# An antibody Fv against a Thermosipho Asp23/Gls24 protein

The starting design was an antibody Fv set against the strands and an adjoining loop of an Asp23/Gls24 family envelope stress response protein from Thermosipho. All structures and binding outcomes here were predicted from models, and none was measured. Numbering is sequential along each chain.

Target: MEFEQGSINISDEVLKEIAFRSFIEILNPEEKDVKKLKKNIEIERTPDDNVIVYVKTVAPYGQSLVEFGKKIMKNISENIQRMTELQVTAVNVSITDVVEKIETAQKEEEE

Starting design: VH: QVQLKQSGAELVRPGASVKLSCKASGYDLTKGYINWLKKRPGQGLEWIARILPSFDSVYYNENFKDKATLTAEKSSSNVYMQLSSLTSEDSAVYFCARLERPGEGSSIYILDVWGTGTTVTVSS VL: DIVMTQSQKFMSTSGGDRVSITCKTSQNVKKYVAWFQQKPGQSPKLLIYSASNRFTGVSDRFTGSGSGTEFIFTISYAQSEDLADYFCHQLYNLPYTFGAGTKLELK

Folding the sequences together gives this model.
Amino acid sequence: MEFEQGSINISDEVLKEIAFRSFIEILNPEEKDVKKLKKNIEIERTPDDNVIVYVKTVAPYGQSLVEFGKKIMKNISENIQRMTELQVTAVNVSITDVVEKIETAQKEEEE
Amino acid sequence: QVQLKQSGAELVRPGASVKLSCKASGYDLTKGYINWLKKRPGQGLEWIARILPSFDSVYYNENFKDKATLTAEKSSSNVYMQLSSLTSEDSAVYFCARLERPGEGSSIYILDVWGTGTTVTVSS
Amino acid sequence: DIVMTQSQKFMSTSGGDRVSITCKTSQNVKKYVAWFQQKPGQSPKLLIYSASNRFTGVSDRFTGSGSGTEFIFTISYAQSEDLADYFCHQLYNLPYTFGAGTKLELK
């Protein structure tokens, strides 16, 4: 992003971190070590410096898969745009499996 | 050492289908896009589609959405393109190519590694 | 779709001369143009990306310039090994599109 005094550059790592945290908020996994799930996020930049996000995930059985995907799309898009002012062209969610329960992070992360 | 190896030449009849393969070696298939392109004599290359294999995300050129189907088999590092309802217009050399970024945070992408090409000949 | 026009289908060289190939685009593609070399029976080979950046291992005899709607690819000292098809390609918008190519021939 260009300004009169200079420029601000937002790395793909920052975009991926925002997208990842936004994804985890919706997924709410029981697994204690969620950082492995960051591999399920990919960032693409367009020539107009817009952002496309790719997400792959499992989804809970018994609820609308479309609504689950839309929650992920909305949370990722809104958080990236709010925090970076970059436009999100698309969030492409791939649901790879349906499970009876999603492992969630345990409430007691060790202190 | 990054390579894309394509399957051999195909001679097929009109109305048939054919499945072309592109095997990646020397890099992690989960980190990039594989594109498919068509080359006919006297014409420029035509971009058919790309696949992001780790996300099973495919984007088709509108002109090919009813002709081509891309799939990936990540365990064998293969990407496939099936061409259906073949006509003489489908006779061409087909390439797969890796789309990659030369640097982080870049909106610049390049087709840096190309497969060897597969000649498809549709004859009666 | 963005049309990539290479008005020269053929060019001749006597060897050792400067050869320039022009590519025009139907709309502004900023710097998002690449140049490829292709010899008969071979795969395309990337030479130039982002209008002017040489790809790894490419001879400095190959240069690119331009932005927006007009791009120029230059071979500063043409050699027999440079006899090939050369084509431009835009990566600004999907679908990606290509020029029809310019064949460099020995005079």

In CDR-H2, heavy-chain F55 lay across target N40, I41, E42, Y54, V55 and K56, while heavy-chain L52 and S57 rested on target Y54. Heavy-chain Y33 and R50 engaged target E44, and heavy-chain R101 paired with target D12. Light-chain K30, Y32 and Y92 met the target loop at P47 and D48.

Each design was compared with the best so far, called the parent sequence.

## Design 1

With heavy-chain F55Y + R101Y + Y109N, the modelled interface deteriorated sharply. No reliable pose emerged, so the new contacts were unknown. Plausibly, tyrosine at 101 could not replace the salt bridge to target D12, or the added hydroxyl at 55 fitted poorly against the strands. Heavy-chain Y109 had only grazed the target.

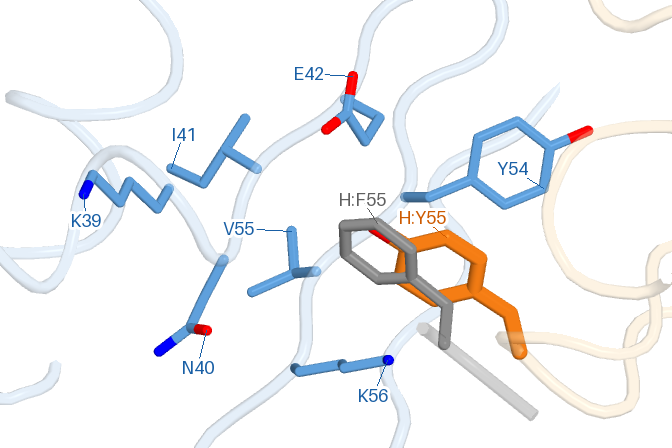
Heavy-chain F55Y beside target N40, E42, Y54 and K56, with the old side chain gray, the new one orange and target residues blue. Throughout, dashed lines are the polar contacts of just the one model drawn; the text counts only contacts that most of the models share.

## Design 2

Heavy-chain S57Q increased predicted affinity. Glutamine kept serine's contact with target Y54 and reached on to N92. Hydrogen bonds also appeared from heavy-chain R50 to target Y54 and from heavy-chain Y59 to target N92. The longer polar side chain probably suited this partly aromatic, partly polar surface. This became the parent sequence.

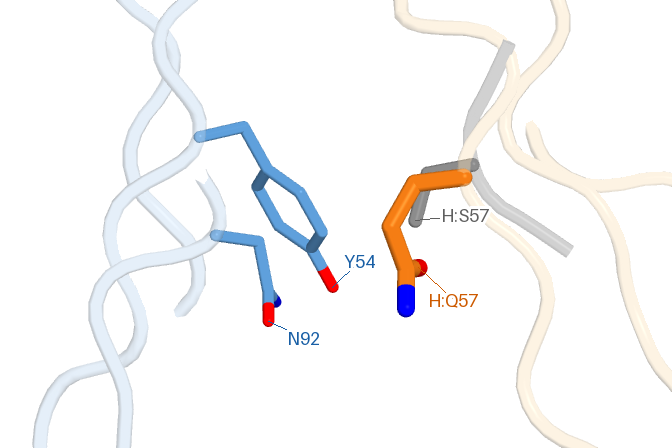
Heavy-chain S57Q with target Y54 and N92.

## Design 3

The predicted effect of heavy-chain L52F + F55W + Q57Y was strongly negative. Yet tryptophan touched the same target residues as heavy-chain F55 had, phenylalanine at 52 added target E42, and tyrosine hydrogen-bonded to target N92. These contacts did not explain the loss, though the enlarged side chains may have crowded CDR-H2.

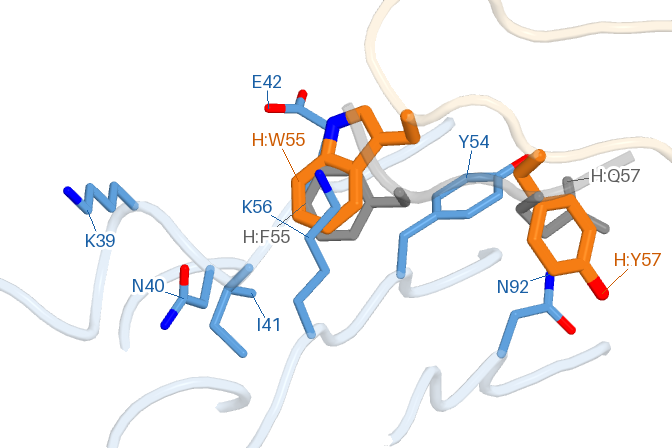
Heavy-chain F55W + Q57Y near target E42, Y54, K56 and N92.

## Design 4

Heavy-chain Y33F + L52Y + Q57N left predicted affinity about level. Without its hydroxyl, position 33 traded a hydrogen bond to target E44 for packing against target Y54. Positions 52 and 57 both stayed on that ring, although the shorter asparagine no longer reached target N92. The parent sequence was kept.

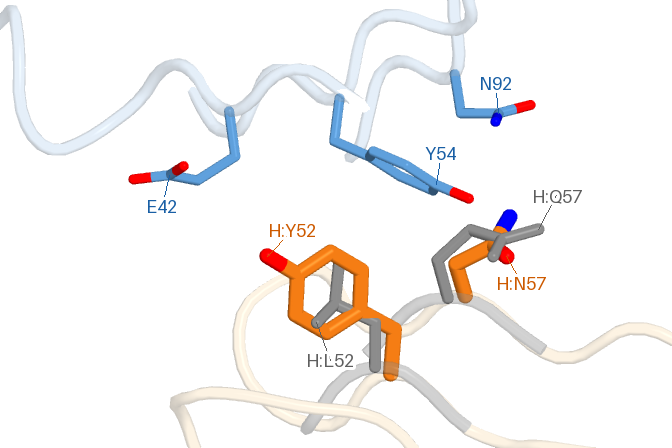
Heavy-chain Q57N + L52Y beside target E42, Y54 and N92.

## Design 5

Predicted affinity fell steeply with heavy-chain S54G + F55L + S107R, and the pose moved. Glycine lost serine's backbone hydrogen bond to target K56, and leucine, lacking the broad ring, missed target V55. Arginine formed a salt bridge with target D49 but sat close to the similarly charged R45. A new salt bridge between heavy-chain D56 and target K56 did not rescue the design.

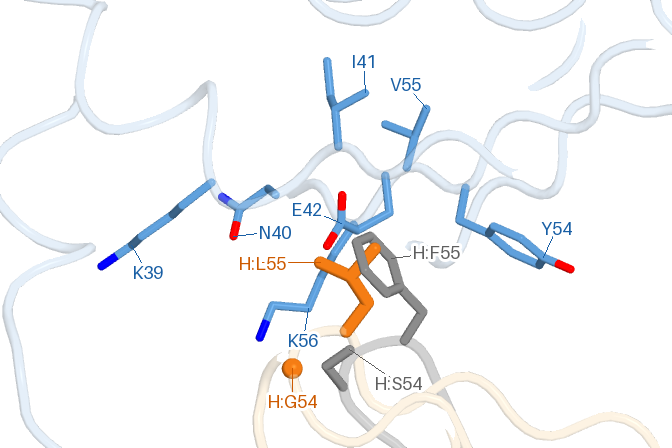
Heavy-chain F55L + S54G against target N40, E42, Y54, V55 and K56.

## Design 6

Heavy-chain S54I + F55P, with light-chain L91I, had a strongly negative predicted effect. The model found no dependable pose. Proline removed an aromatic ring and restricts the backbone, so it may have distorted CDR-H2 beside the bond from position 54 to target K56. Light-chain L91 had only brushed target P47.

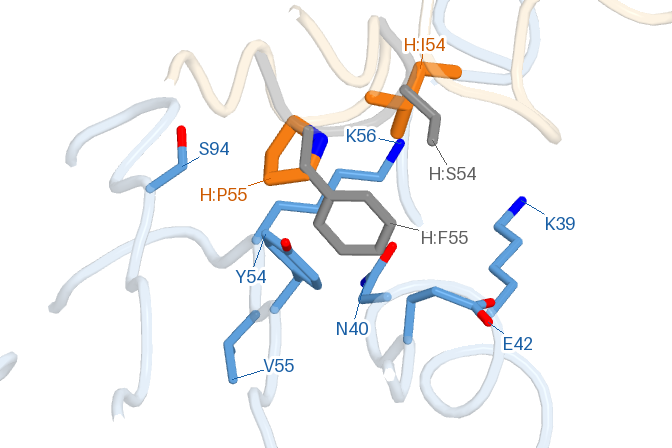
Heavy-chain F55P + S54I, laid onto the parent sequence's pose, near target N40, Y54 and K56.

## Design 7

Heavy-chain Q57W + Y59W + R101S made the modelled interface deteriorate badly. Tryptophan at 57 extended to target S94, but position 59 lost its hydrogen bond to target N92, and heavy-chain R50 lost its bond to target Y54. Serine, short and uncharged, gave up the salt bridge to target D12. Extra bulk apparently could not make up for these polar contacts.

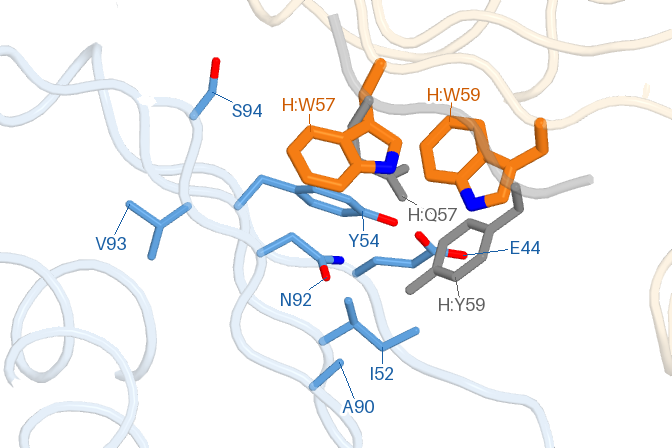
Heavy-chain Q57W + Y59W over target Y54, N92 and S94.

## Design 8

The modelled interface improved with heavy-chain Y33F + S54W + R101K. Tryptophan retained the backbone bond to target K56, packed against K39 and K56, and hydrogen-bonded to N40 and the K39 backbone. A broad ring can lie along the hydrocarbon stems of lysines, which made this a likely contributor, though it was not tested alone here.

Phenylalanine exchanged the hydrogen bond to target E44 for packing on E44 and Y54, and lysine preserved the salt bridge to target D12. The hydrogen bonds gained in design 2 disappeared, and heavy-chain K74 came near the like charge of target K56. All three replacements entered the parent sequence.

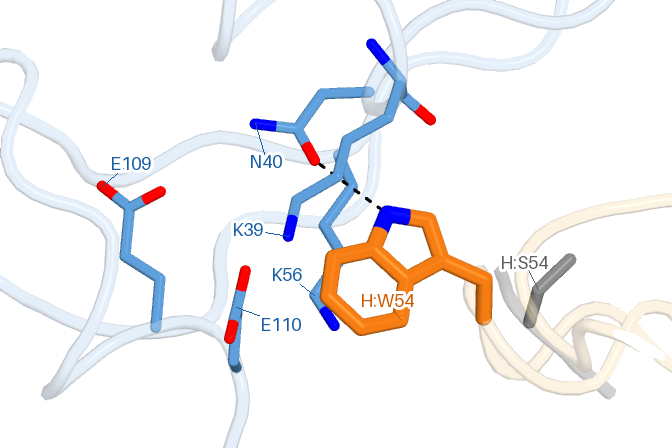
Heavy-chain S54W among target K39, N40 and K56.

## Design 9

Heavy-chain Q57N + S106H, with light-chain F55H, had a positive predicted effect. Histidine at 106 packed against target R45, which serine had scarcely reached, and asparagine stayed on target Y54. Heavy-chain D56 gained a hydrogen bond to target S94, and heavy-chain S107 gained one to the target T46 backbone. Light-chain position 55 made no lasting contact before or after. The three were carried forward together, their separate shares unknown.

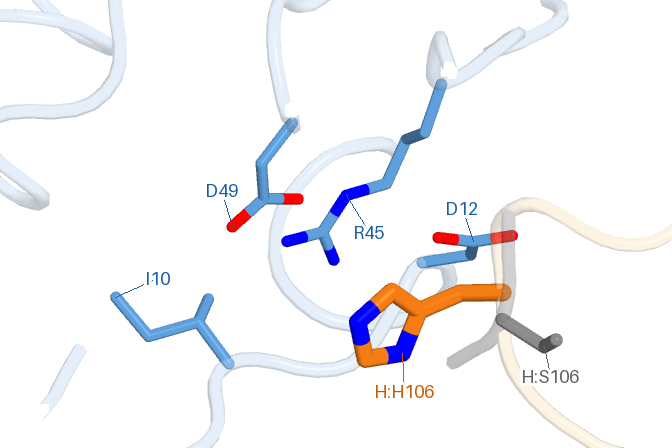
Heavy-chain S106H near target D12, R45 and D49.

## Design 10

Predicted affinity decreased with heavy-chain W54S + P102V + H106S. Serine at 54 kept only the backbone bond to target K56, while serine at 106 fell back to a glancing contact with target R45. The heavy-chain S107 bond to target T46 also went. Position 102 had no steady contact either way, so losing the two rings seemed the likelier cause.

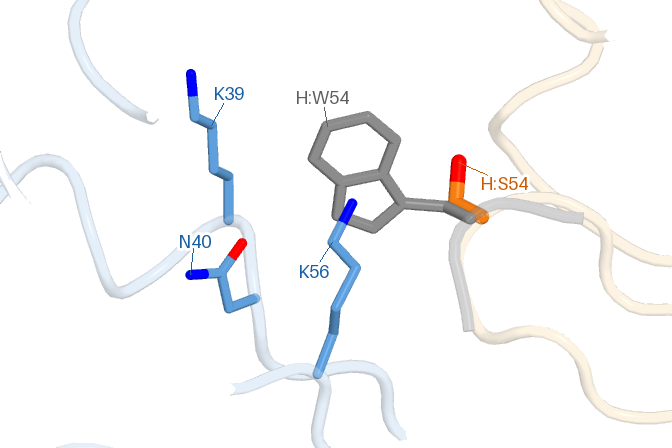
Heavy-chain W54S with target K39, N40 and K56.

## Design 11

Heavy-chain W54T alone produced a large decrease in predicted affinity. Threonine lost target K39 and N40 and even the backbone bond to K56 that serine could make. Heavy-chain H106 and S107 also lost their holds on target R45 and T46. The single replacement showed tryptophan's value over threonine, whose short, branched side chain probably both covered less surface and disturbed the loop.

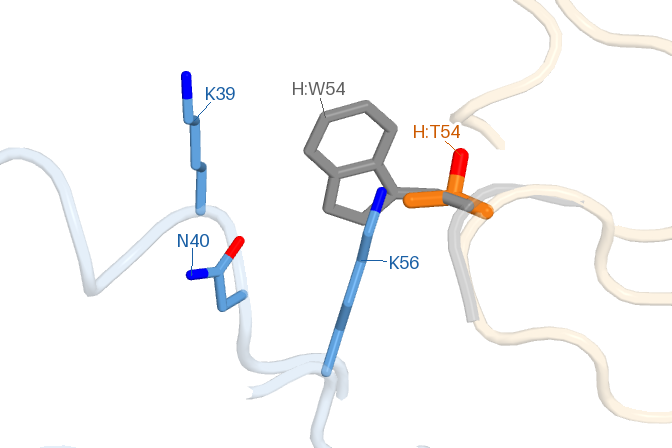
Heavy-chain W54T facing target K39, N40 and K56.

## Design 12

The modelled interface deteriorated greatly after heavy-chain N57G. Asparagine had rested against target Y54, whereas glycine kept no stable contact, and heavy-chain Y109 slipped off target E44. Removing the side chain probably cost packing and may also have made CDR-H2 more flexible.

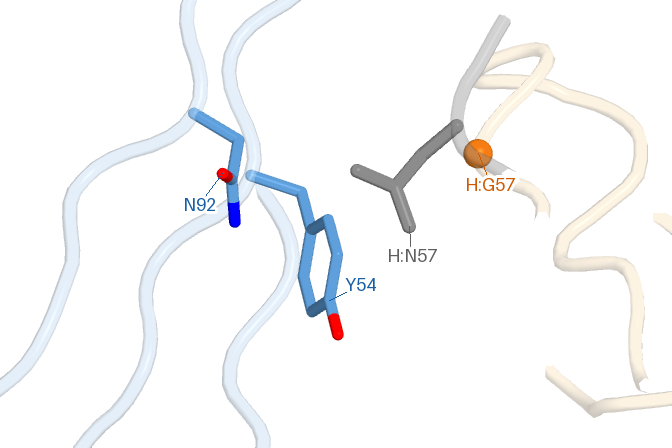
Heavy-chain N57G beside target Y54 and N92.

## Design 13

Light-chain L91Y made no appreciable difference to predicted affinity. Like leucine, tyrosine only skimmed target P47. Heavy-chain I108 gained packing against target R45, T46 and P47, while heavy-chain H106 and S107 lost their contacts with that stretch. The changes may have cancelled out, and the parent sequence stood.

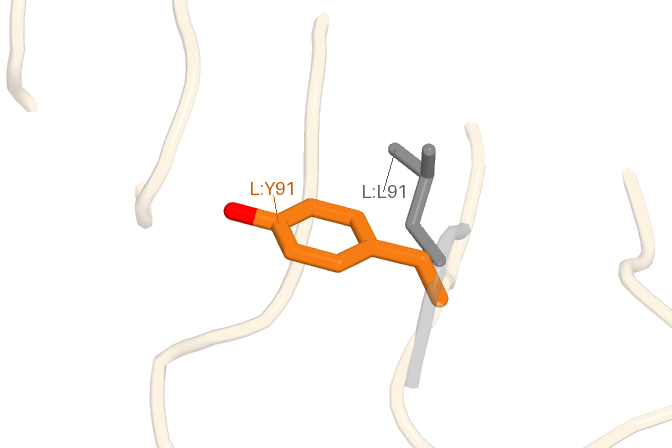
Light-chain L91Y, with no target residue close enough to be drawn.

## Design 14

For heavy-chain W54K + N57R + H106P, the predicted effect was heavily negative. Lysine still engaged target K39 and kept the backbone bond to K56, but lost the N40 bond and K56 packing. It also brought positive charge between target lysines, which was probably unfavorable. Proline largely withdrew from target R45, and the heavy-chain D56 and S107 hydrogen bonds vanished. Arginine's new bond to target N92 did not compensate.

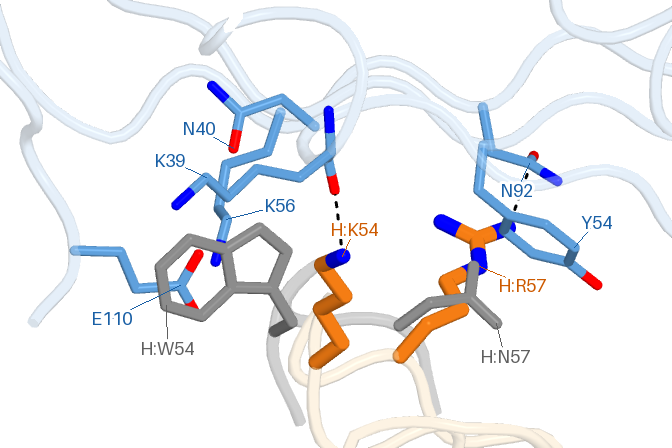
Heavy-chain W54K + N57R near target K39, N40, Y54, K56 and N92.

## Design 15

Heavy-chain N57T + S107F, with light-chain Y92D, lowered predicted affinity considerably. Threonine stayed on target Y54. Phenylalanine spread over target R45, T46 and P47 but lost serine's hydrogen bond to the T46 backbone. Aspartate gave up tyrosine's bond to target D48 and most of its contact with P47, and an acid was probably ill suited beside D48.

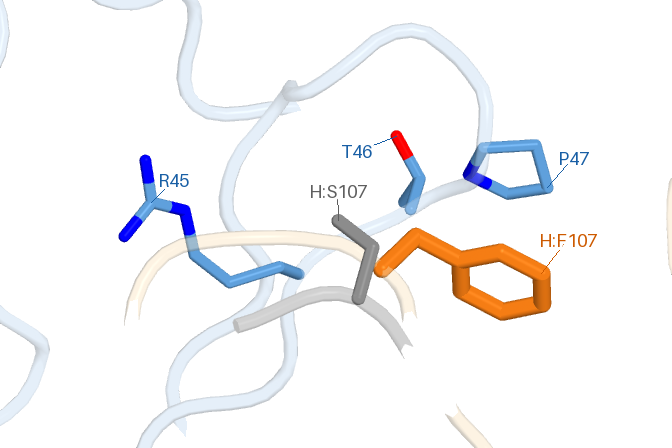
Heavy-chain S107F along target R45, T46 and P47.

## Design 16

A large drop in predicted affinity followed heavy-chain H106V + S107M with light-chain Y32K. Valine left target R45, and methionine packed there but lost the bond to the T46 backbone. Lysine abandoned target P47, where tyrosine had offered a flat face to the proline ring. The light-chain Y92 bond to target D48 went too, suggesting a looser hold on the whole loop.

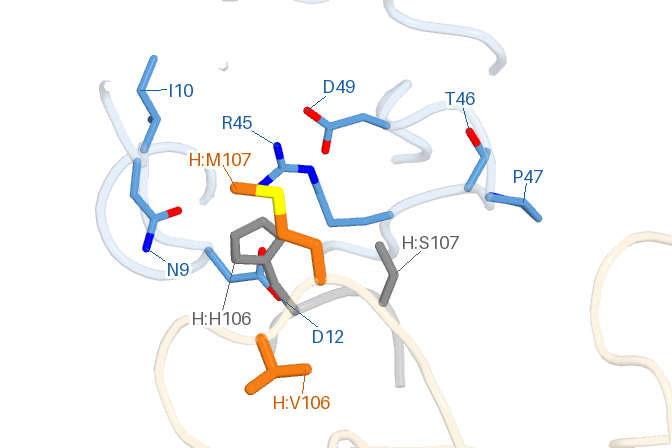
Heavy-chain S107M + H106V near target R45, T46, P47 and D49.

## Design 17

Heavy-chain F33R + D56W + S107Y had a negative predicted effect. Arginine left target Y54 but formed salt bridges with E42 and E44. Tryptophan exchanged aspartate's bond to target S94 for contacts with T96 and E109. Tyrosine packed against target R45, while the T46 backbone bond and heavy-chain H106 packing were lost. Those losses may have outweighed the new charge pairs.

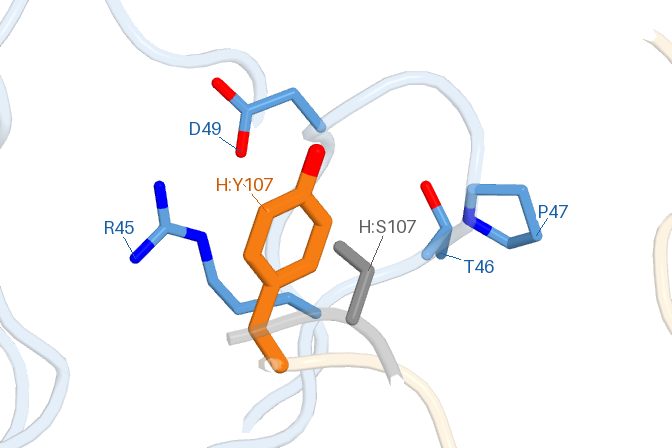
Heavy-chain S107Y beside target R45, T46, P47 and D49.

## The best design and what the target favored

Design 9 was the best overall, with a confidently modelled interface and much higher predicted affinity than the start. It carried heavy-chain Y33F + S54W + S57N + R101K + S106H and light-chain F55H.

Final design: VH: QVQLKQSGAELVRPGASVKLSCKASGYDLTKGFINWLKKRPGQGLEWIARILPWFDNVYYNENFKDKATLTAEKSSSNVYMQLSSLTSEDSAVYFCARLEKPGEGHSIYILDVWGTGTTVTVSS VL: DIVMTQSQKFMSTSGGDRVSITCKTSQNVKKYVAWFQQKPGQSPKLLIYSASNRHTGVSDRFTGSGSGTEFIFTISYAQSEDLADYFCHQLYNLPYTFGAGTKLELK

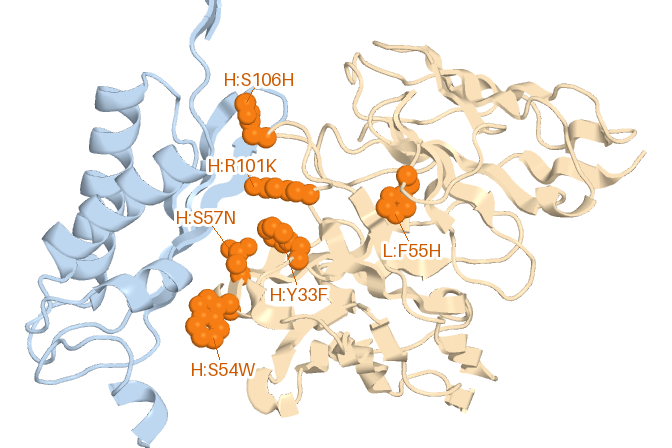
The final complex, with the target pale blue, the binder pale orange and side chains that differ from the start as orange spheres.

The predictions favored an interface centered on CDR-H2. They preferred tryptophan at heavy-chain 54 against target K39, N40 and K56, phenylalanine at heavy-chain 55 across the strands, and a medium-sized amide at heavy-chain 57 on target Y54. Single replacements directly supported positions 54 and 57. Every design that altered heavy-chain F55 fared far worse, though always alongside other replacements.

Around this core, the favored designs kept positive heavy-chain residues at 50 and 101 for target E44 and D12, and an aromatic ring at 33. Heavy-chain H106 met target R45, while small polar heavy-chain D56 and S107 bonded to target S94 and T46. Light-chain K30, Y32 and Y92 held the target's P47 and D48.

The predictions argued against threonine at heavy-chain 54 and glycine at 57. Less directly, they discouraged several bulky additions to CDR-H2 at once, large side chains at heavy-chain 107, loss of the charge at heavy-chain 101, and charged residues in place of light-chain Y32 or Y92.